The target is a hemerythrin-like domain-containing protein from Sphingomonas.

Target sequence: MTPSTCLTRLDEHQATILGILQRGERLLKAPERDAPALARARWELARALLAYQGFKHRELFDPVAASGCPRRAPVARRLKGECEAVGESFRAYVAKWSAVSVLDCWAEYQPAALRLIAQVRDHLARERRETAALLTA

Starting nanobody, numbered sequentially along the chain: QVQLVESGGGLVQAGGTLKLSCAASGSTPDFLMMAWYRQAPGKQRELVASIILNVWIDYADSVKGRFTISKDNAENTLYLRMNSLKPEDTAVYYCKAVVEDDDDFDDYWGQGTQVTVSS

All structures and binding effects described here were predicted by computation, and none is an experimental finding.

## Candidate 1: D58->L and E100->D

The variant carrying D58->L in CDR2 and E100->D in CDR3 was predicted to be a far weaker binder than the starting nanobody, which served as the reference. D58 had formed a salt bridge with target R91, whereas the uncharged leucine lay against target A92. The nanobody's framework also lost contacts with target A95 and A99. D100 preserved the salt bridge that E100 had made to target R47, so position 58 was the likelier cause. Neither replacement was kept.

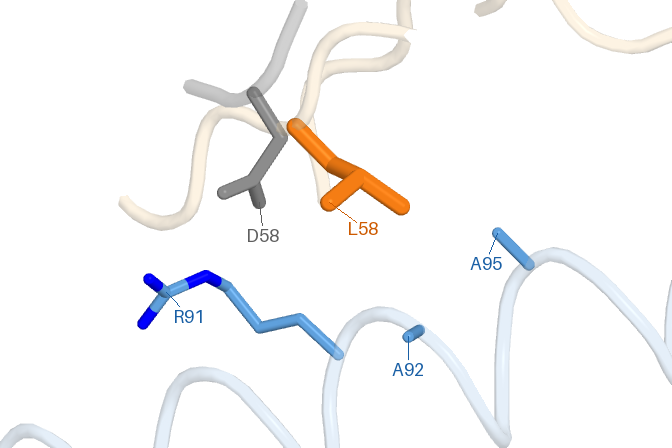
D58->L beside target R91, A92 and A95, with the old side chain in gray, the new one in orange and target residues in blue. Only one of the repeated predictions is pictured each time, with dashes for its possible hydrogen bonds; the text goes by what most predictions agree on, which may be fewer bonds.

## Candidate 2: D58->Y

Swapped into the reference, D58->Y impaired predicted binding. Tyrosine also settled against target A92 and gave up the salt bridge. The backbone of nanobody I57 gained a hydrogen bond to target R91, but this apparently could not make up for the missing charge pair. D58 stayed.

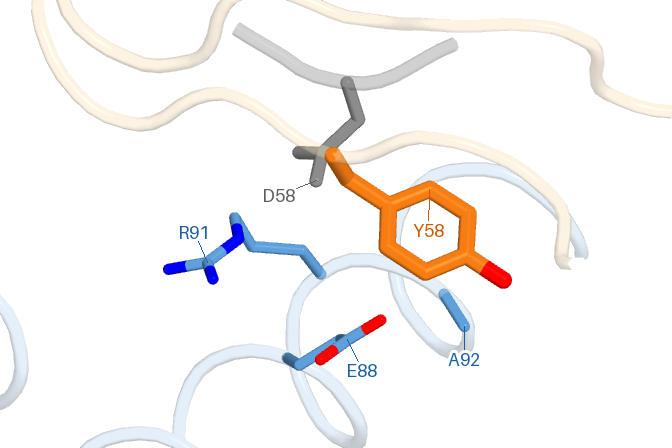
D58->Y with target E88, R91 and A92.

## Candidate 3: I52->L and D107->E

With I52->L in CDR2 and D107->E in CDR3, the hold on the target was expected to strengthen. I52 had rested against target R91, and leucine, which branches farther from the backbone, reached target W43 as well. Position 107 only grazed the target before and after. Elsewhere, nanobody D104 gained a salt bridge to target R40, and L32 shifted from target W43 to R47. Better packing at position 52 was a plausible explanation, though not an isolated one. Both replacements entered the reference.

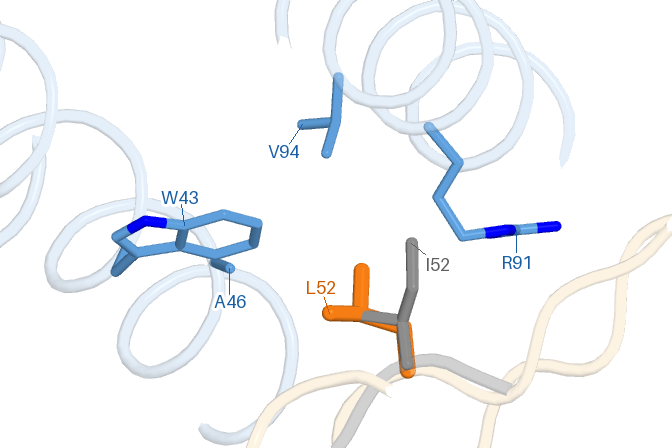
I52->L with target W43, A46, R91 and V94.

## Candidate 4: K96->R and F105->I

The computation for K96->R and F105->I, both in CDR3, gave weaker binding. Arginine retained the lysine's hydrogen bond to the backbone of target S98 and added contact with A99. Isoleucine still touched target R40 and W43, as phenylalanine had, and also reached A39. However, framework residues Y37 and L47 lost contacts with target A95. Either that loss or the removal of the flat aromatic ring could have mattered, and the pair was dropped.

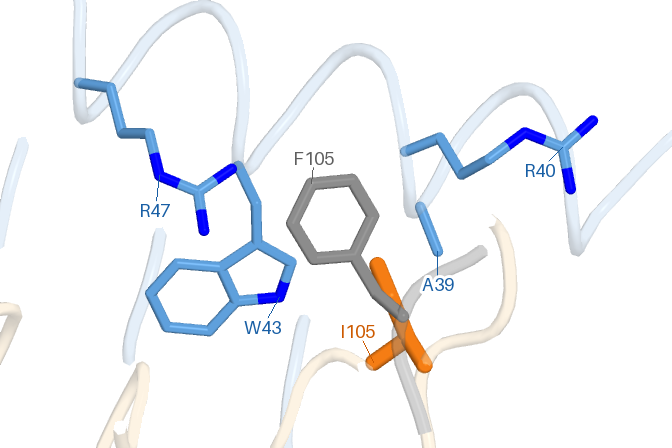
F105->I with target A39, R40, W43 and R47.

## Candidate 5: D103->S and F105->D

The modelled affinity of the CDR3 variant with D103->S and F105->D was far lower than that of the reference. No reliable binding arrangement emerged, so new contacts could not be assigned. D103 had only brushed target R40, while F105 had lain against both R40 and W43. Putting a small, charged group in place of that ring was probably the more damaging change. The reference stood.

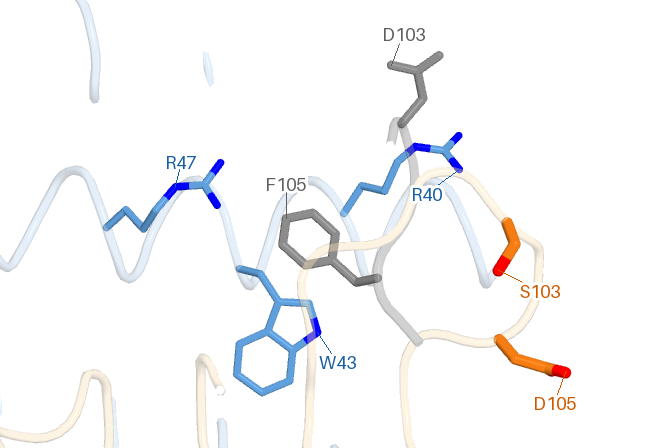
F105->D and D103->S, laid onto the earlier design's pose, with target R40, W43 and R47.

## Candidate 6: L53->E and F105->G

The variant with L53->E in CDR2 and F105->G was predicted to be a much weaker binder, and it could not be placed on the target with confidence. L53 had nestled against target A46, R47 and L50, a largely nonpolar patch where a carboxylate would be costly to bury despite the arginine. Glycine removed the side chain at position 105 altogether. Either change might have been enough, and both were discarded.

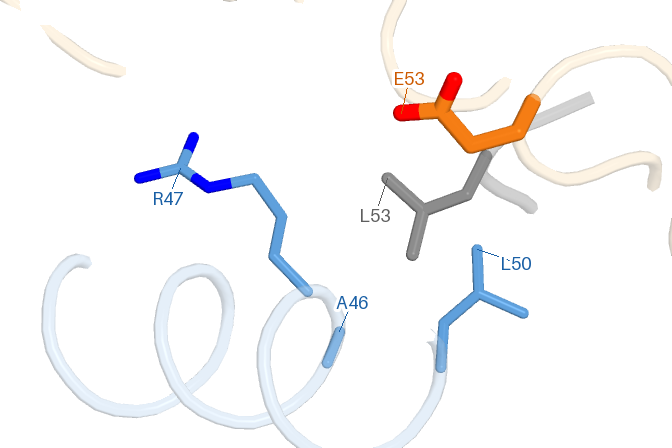
L53->E, laid onto the earlier design's pose, with target A46, R47 and L50.

## Candidate 7: D103->G

Introduced into the reference, D103->G boosted computed binding. Both aspartate and glycine made only marginal contact with target R40, although nanobody L32 regained its contact with target W43. These contacts did not clearly explain the gain. Glycine may have eased the CDR3 backbone into a better shape, or relieved repulsion in a very acidic loop. G103 was carried forward.

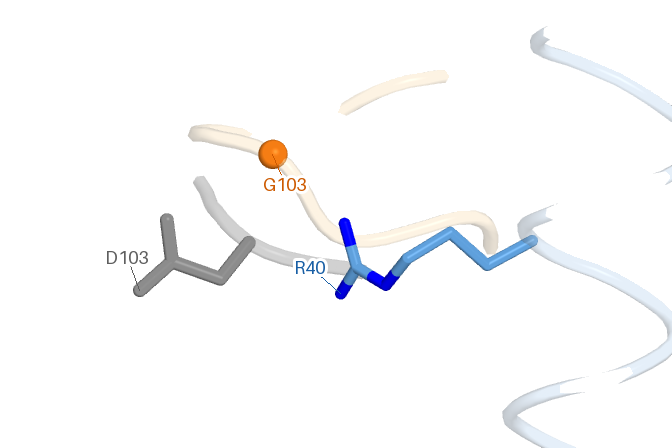
D103->G with target R40.

## Candidate 8: W56->F and V98->E

When W56->F in CDR2 and V98->E in CDR3 were applied, the association was expected to weaken sharply. The complex had no dependable structure. In the reference, W56 spanned target L49, L50 and R91, and V98 rested on target W43. A smaller ring presumably covered less of the first patch, while glutamate brought charge to the second. Their effects could not be separated, and neither was kept.

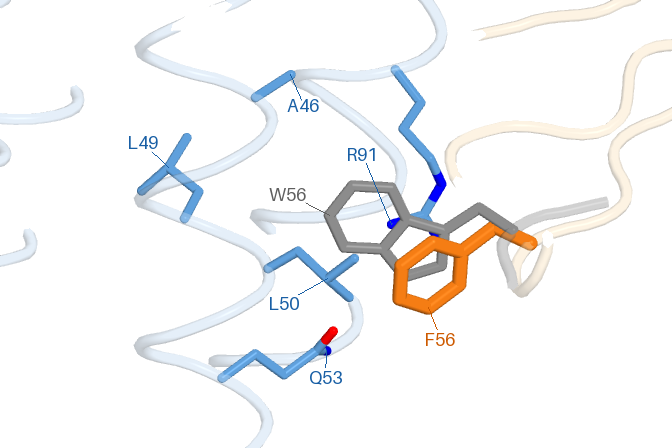
W56->F with target A46, L49, L50, Q53 and R91.

## Candidate 9: W56->Y and F105->L

Computed binding for W56->Y with F105->L was far weaker, again without a trustworthy placement. Both changes looked conservative, since tyrosine is aromatic and leucine is hydrophobic. Yet each shrank a large side chain, one facing target L49, L50 and R91, and the other R40 and W43. This suggested that size and shape mattered beyond chemical class. The reference was unchanged.

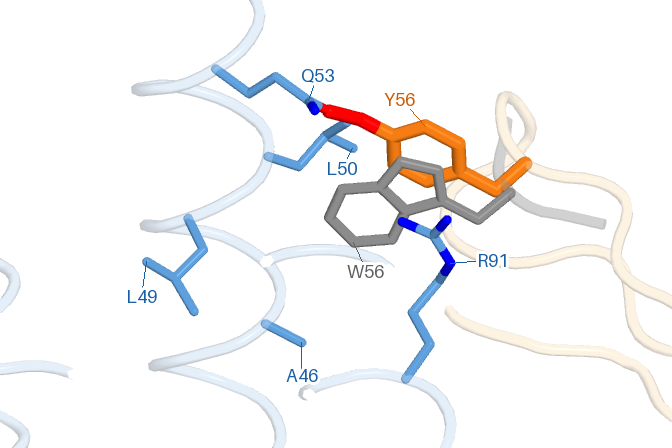
W56->Y with target A46, L49, L50, Q53 and R91.

## Candidate 10: M33->F and E100->D

The variant with M33->F in CDR1 and E100->D had a higher predicted affinity than the reference. Methionine had touched target W43, and phenylalanine bridged W43 and V94, plausibly filling that hydrophobic space better. The shorter D100 kept the salt bridge to target R47 and now packed against it too, while nanobody L52 gained contact with target A46. Both replacements joined the reference. E100->D had also been in candidate 1, a reminder that a pair's result need not describe each member.

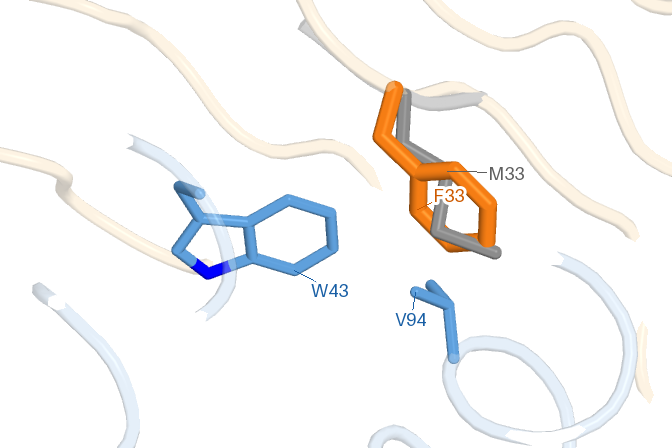
M33->F with target W43 and V94.

## Candidate 11: F33->M and L52->G

Combining F33->M with L52->G was predicted to make a far weaker binder. Methionine retained target W43 but lost V94. Glycine had no lasting contact where leucine had met target W43, A46 and R91. Nanobody L53 and W56 picked up contacts nearby, but the framework lost its hold on target A95. Hollowing out this nonpolar cluster probably unsettled the wider interface, so F33 and L52 remained.

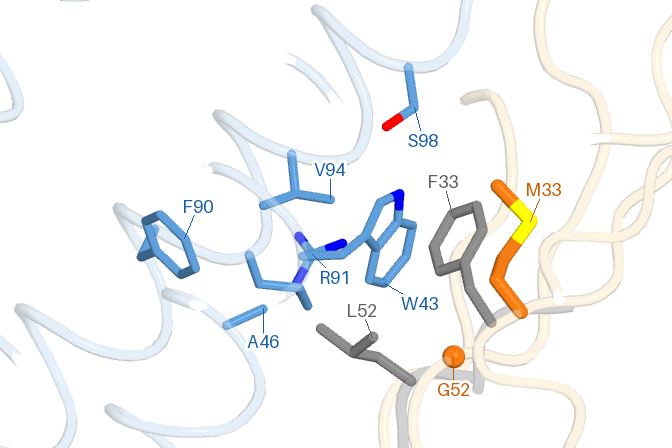
L52->G and F33->M with target W43, A46, F90, R91, V94 and S98.

## Candidate 12: L53->F and V98->S

Placed in the reference, L53->F and V98->S reduced modelled binding. Phenylalanine touched target A46, R47 and L50 just as leucine had, and serine still met target W43. However, nanobody F33 lost target V94, and L52 lost target A46. The bulkier ring may have displaced its neighbours, or polar serine may have been a poorer partner for tryptophan than valine was. Neither was adopted.

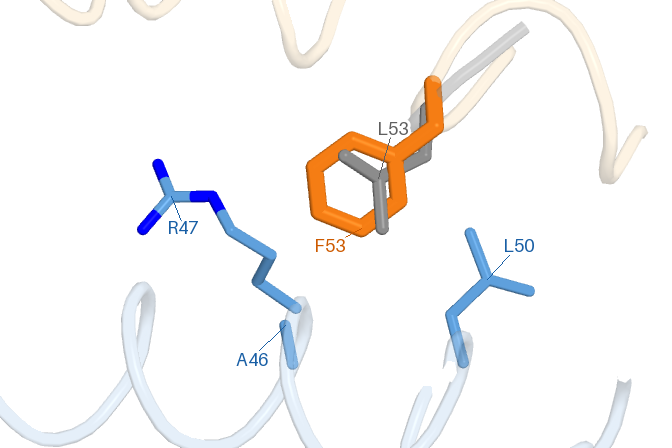
L53->F with target A46, R47 and L50.

## Candidate 13: D58->K

With D58->K applied, binding was expected to weaken greatly. Lysine formed a new salt bridge to target E88 and lay against R91, A92 and A95. It nevertheless put a positive charge beside R91, where aspartate had supplied a complementary one. Like leucine and tyrosine, it forfeited the R91 salt bridge, suggesting that this particular pairing was worth more than extra contacts. D58 was retained.

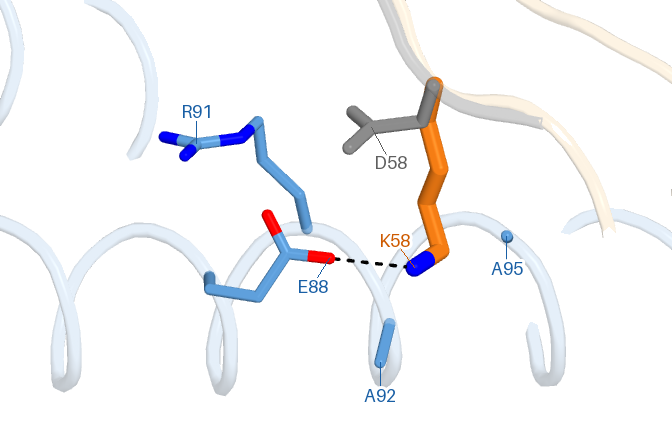
D58->K with target E88, R91, A92 and A95.

## Candidate 14: L52->I and D104->E

The calculation for L52->I with D104->E in CDR3 gave much weaker binding. Isoleucine touched target R91 and V94 but lost W43 and A46. E104 made no persistent contact, whereas D104 had paired with target R40. Nanobody F33 also slipped from target V94, and Y37 from target A95. Both the nonpolar packing and a charge pair had been disturbed, so this candidate alone could not single out a cause. It was set aside.

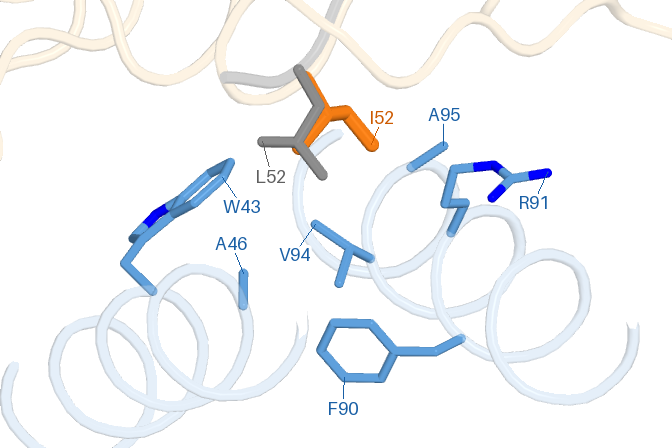
L52->I with target W43, A46, F90, R91, V94 and A95.

## Candidate 15: D104->E

On its own, D104->E left the predicted affinity about the same as that of the reference. Glutamate maintained the salt bridge to target R40, so either acid seemed to suit this position. That pointed to L52->I as the main liability in the previous candidate, and supported the importance of leucine's shape. D104 stayed in the reference.

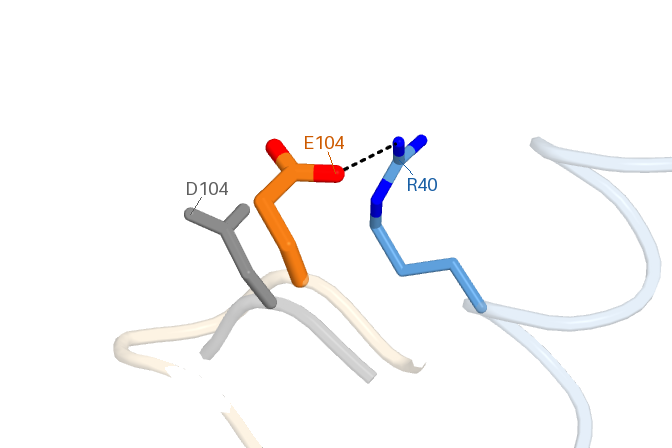
D104->E with target R40.

## Candidate 16: L52->W and K96->Y

The variant bearing L52->W and K96->Y was a weaker binder in the model. Tryptophan kept the leucine's partners and added target L50 and V94, but nanobody F33 lost target V94, and L53 lost target A46 and R47. The large ring seemingly took its contacts at its neighbours' expense. Tyrosine lay against target W43 and S98 but lacked the lysine's hydrogen bond to the S98 backbone. Either change could have contributed, and both were dropped.

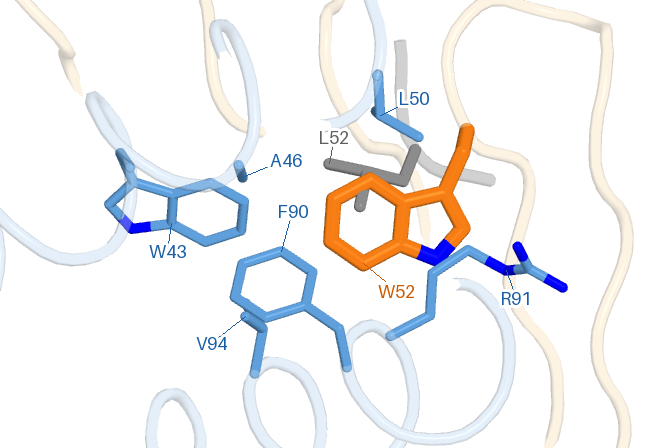
L52->W with target W43, A46, L50, F90, R91 and V94.

## Candidate 17: W56->I

Substituted into the reference, W56->I lowered predicted binding. Isoleucine kept contact with target L50 and R91 but did not reach L49. Nanobody F33 lost target V94, and both L52 and L53 lost target A46, while Y37 gained a hydrogen bond to target S98. In line with the paired phenylalanine and tyrosine variants, this single replacement suggested that tryptophan's broad ring supported the surrounding packing. W56 remained.

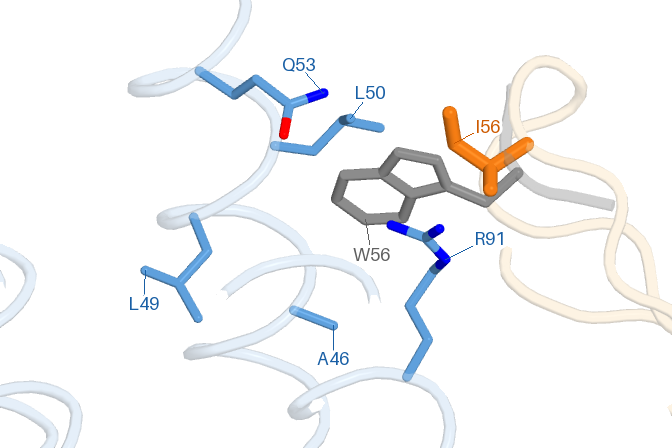
W56->I with target A46, L49, L50, Q53 and R91.

## What the target wants from a binder

The best design overall was candidate 10, which carried M33->F, I52->L, E100->D, D103->G and D107->E. It was predicted to bind far better than the starting nanobody, with a confidently modelled interface.

Final sequence: QVQLVESGGGLVQAGGTLKLSCAASGSTPDFLFMAWYRQAPGKQRELVASILLNVWIDYADSVKGRFTISKDNAENTLYLRMNSLKPEDTAVYYCKAVVDDDGDFDEYWGQGTQVTVSS

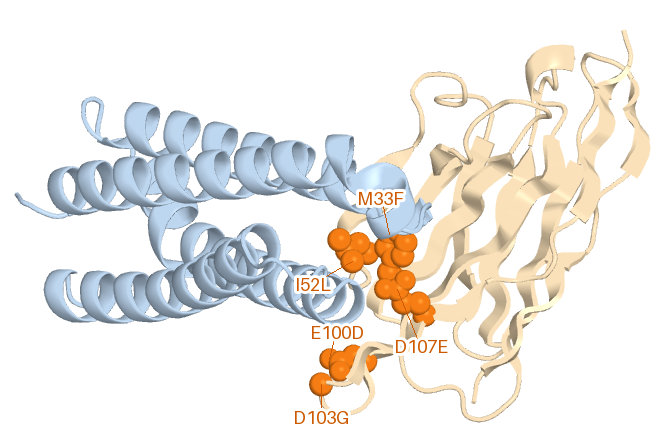
The whole final complex, with the target in pale blue, the nanobody in pale orange and side chains that differ from the start as orange spheres.

The predictions favored closely fitted nonpolar side chains over the target's helical surface. Nanobody L32, F33, L52, V98 and F105 gathered around target W43, with F33 extending to V94. Nanobody L53, V55 and W56 covered the patch around target L50. The clearest preferences were tryptophan at position 56 and leucine at 52. Phenylalanine at 33 and 105, leucine at 53 and valine at 98 were also favored, though only on evidence from paired replacements.

Around this core, the models favored acids facing the target's arginines: D58 for R91, D100 for R47, and either aspartate or glutamate at 104 for R40. Glycine suited position 103, and in the final model its backbone formed a hydrogen bond to target R40, while nanobody E107 formed one to target W43. Nanobody K96 bonded to the backbone of target S98, and framework residues Y37, L47 and W109 held the region of target A95 and A99.

The predictions argued against removing or reversing the charge at position 58, shrinking W56 or F105, and putting polar or charged groups into the nonpolar core. They also disfavored variants with bulkier rings at 52 or 53, where new or preserved contacts came with losses among neighbouring residues.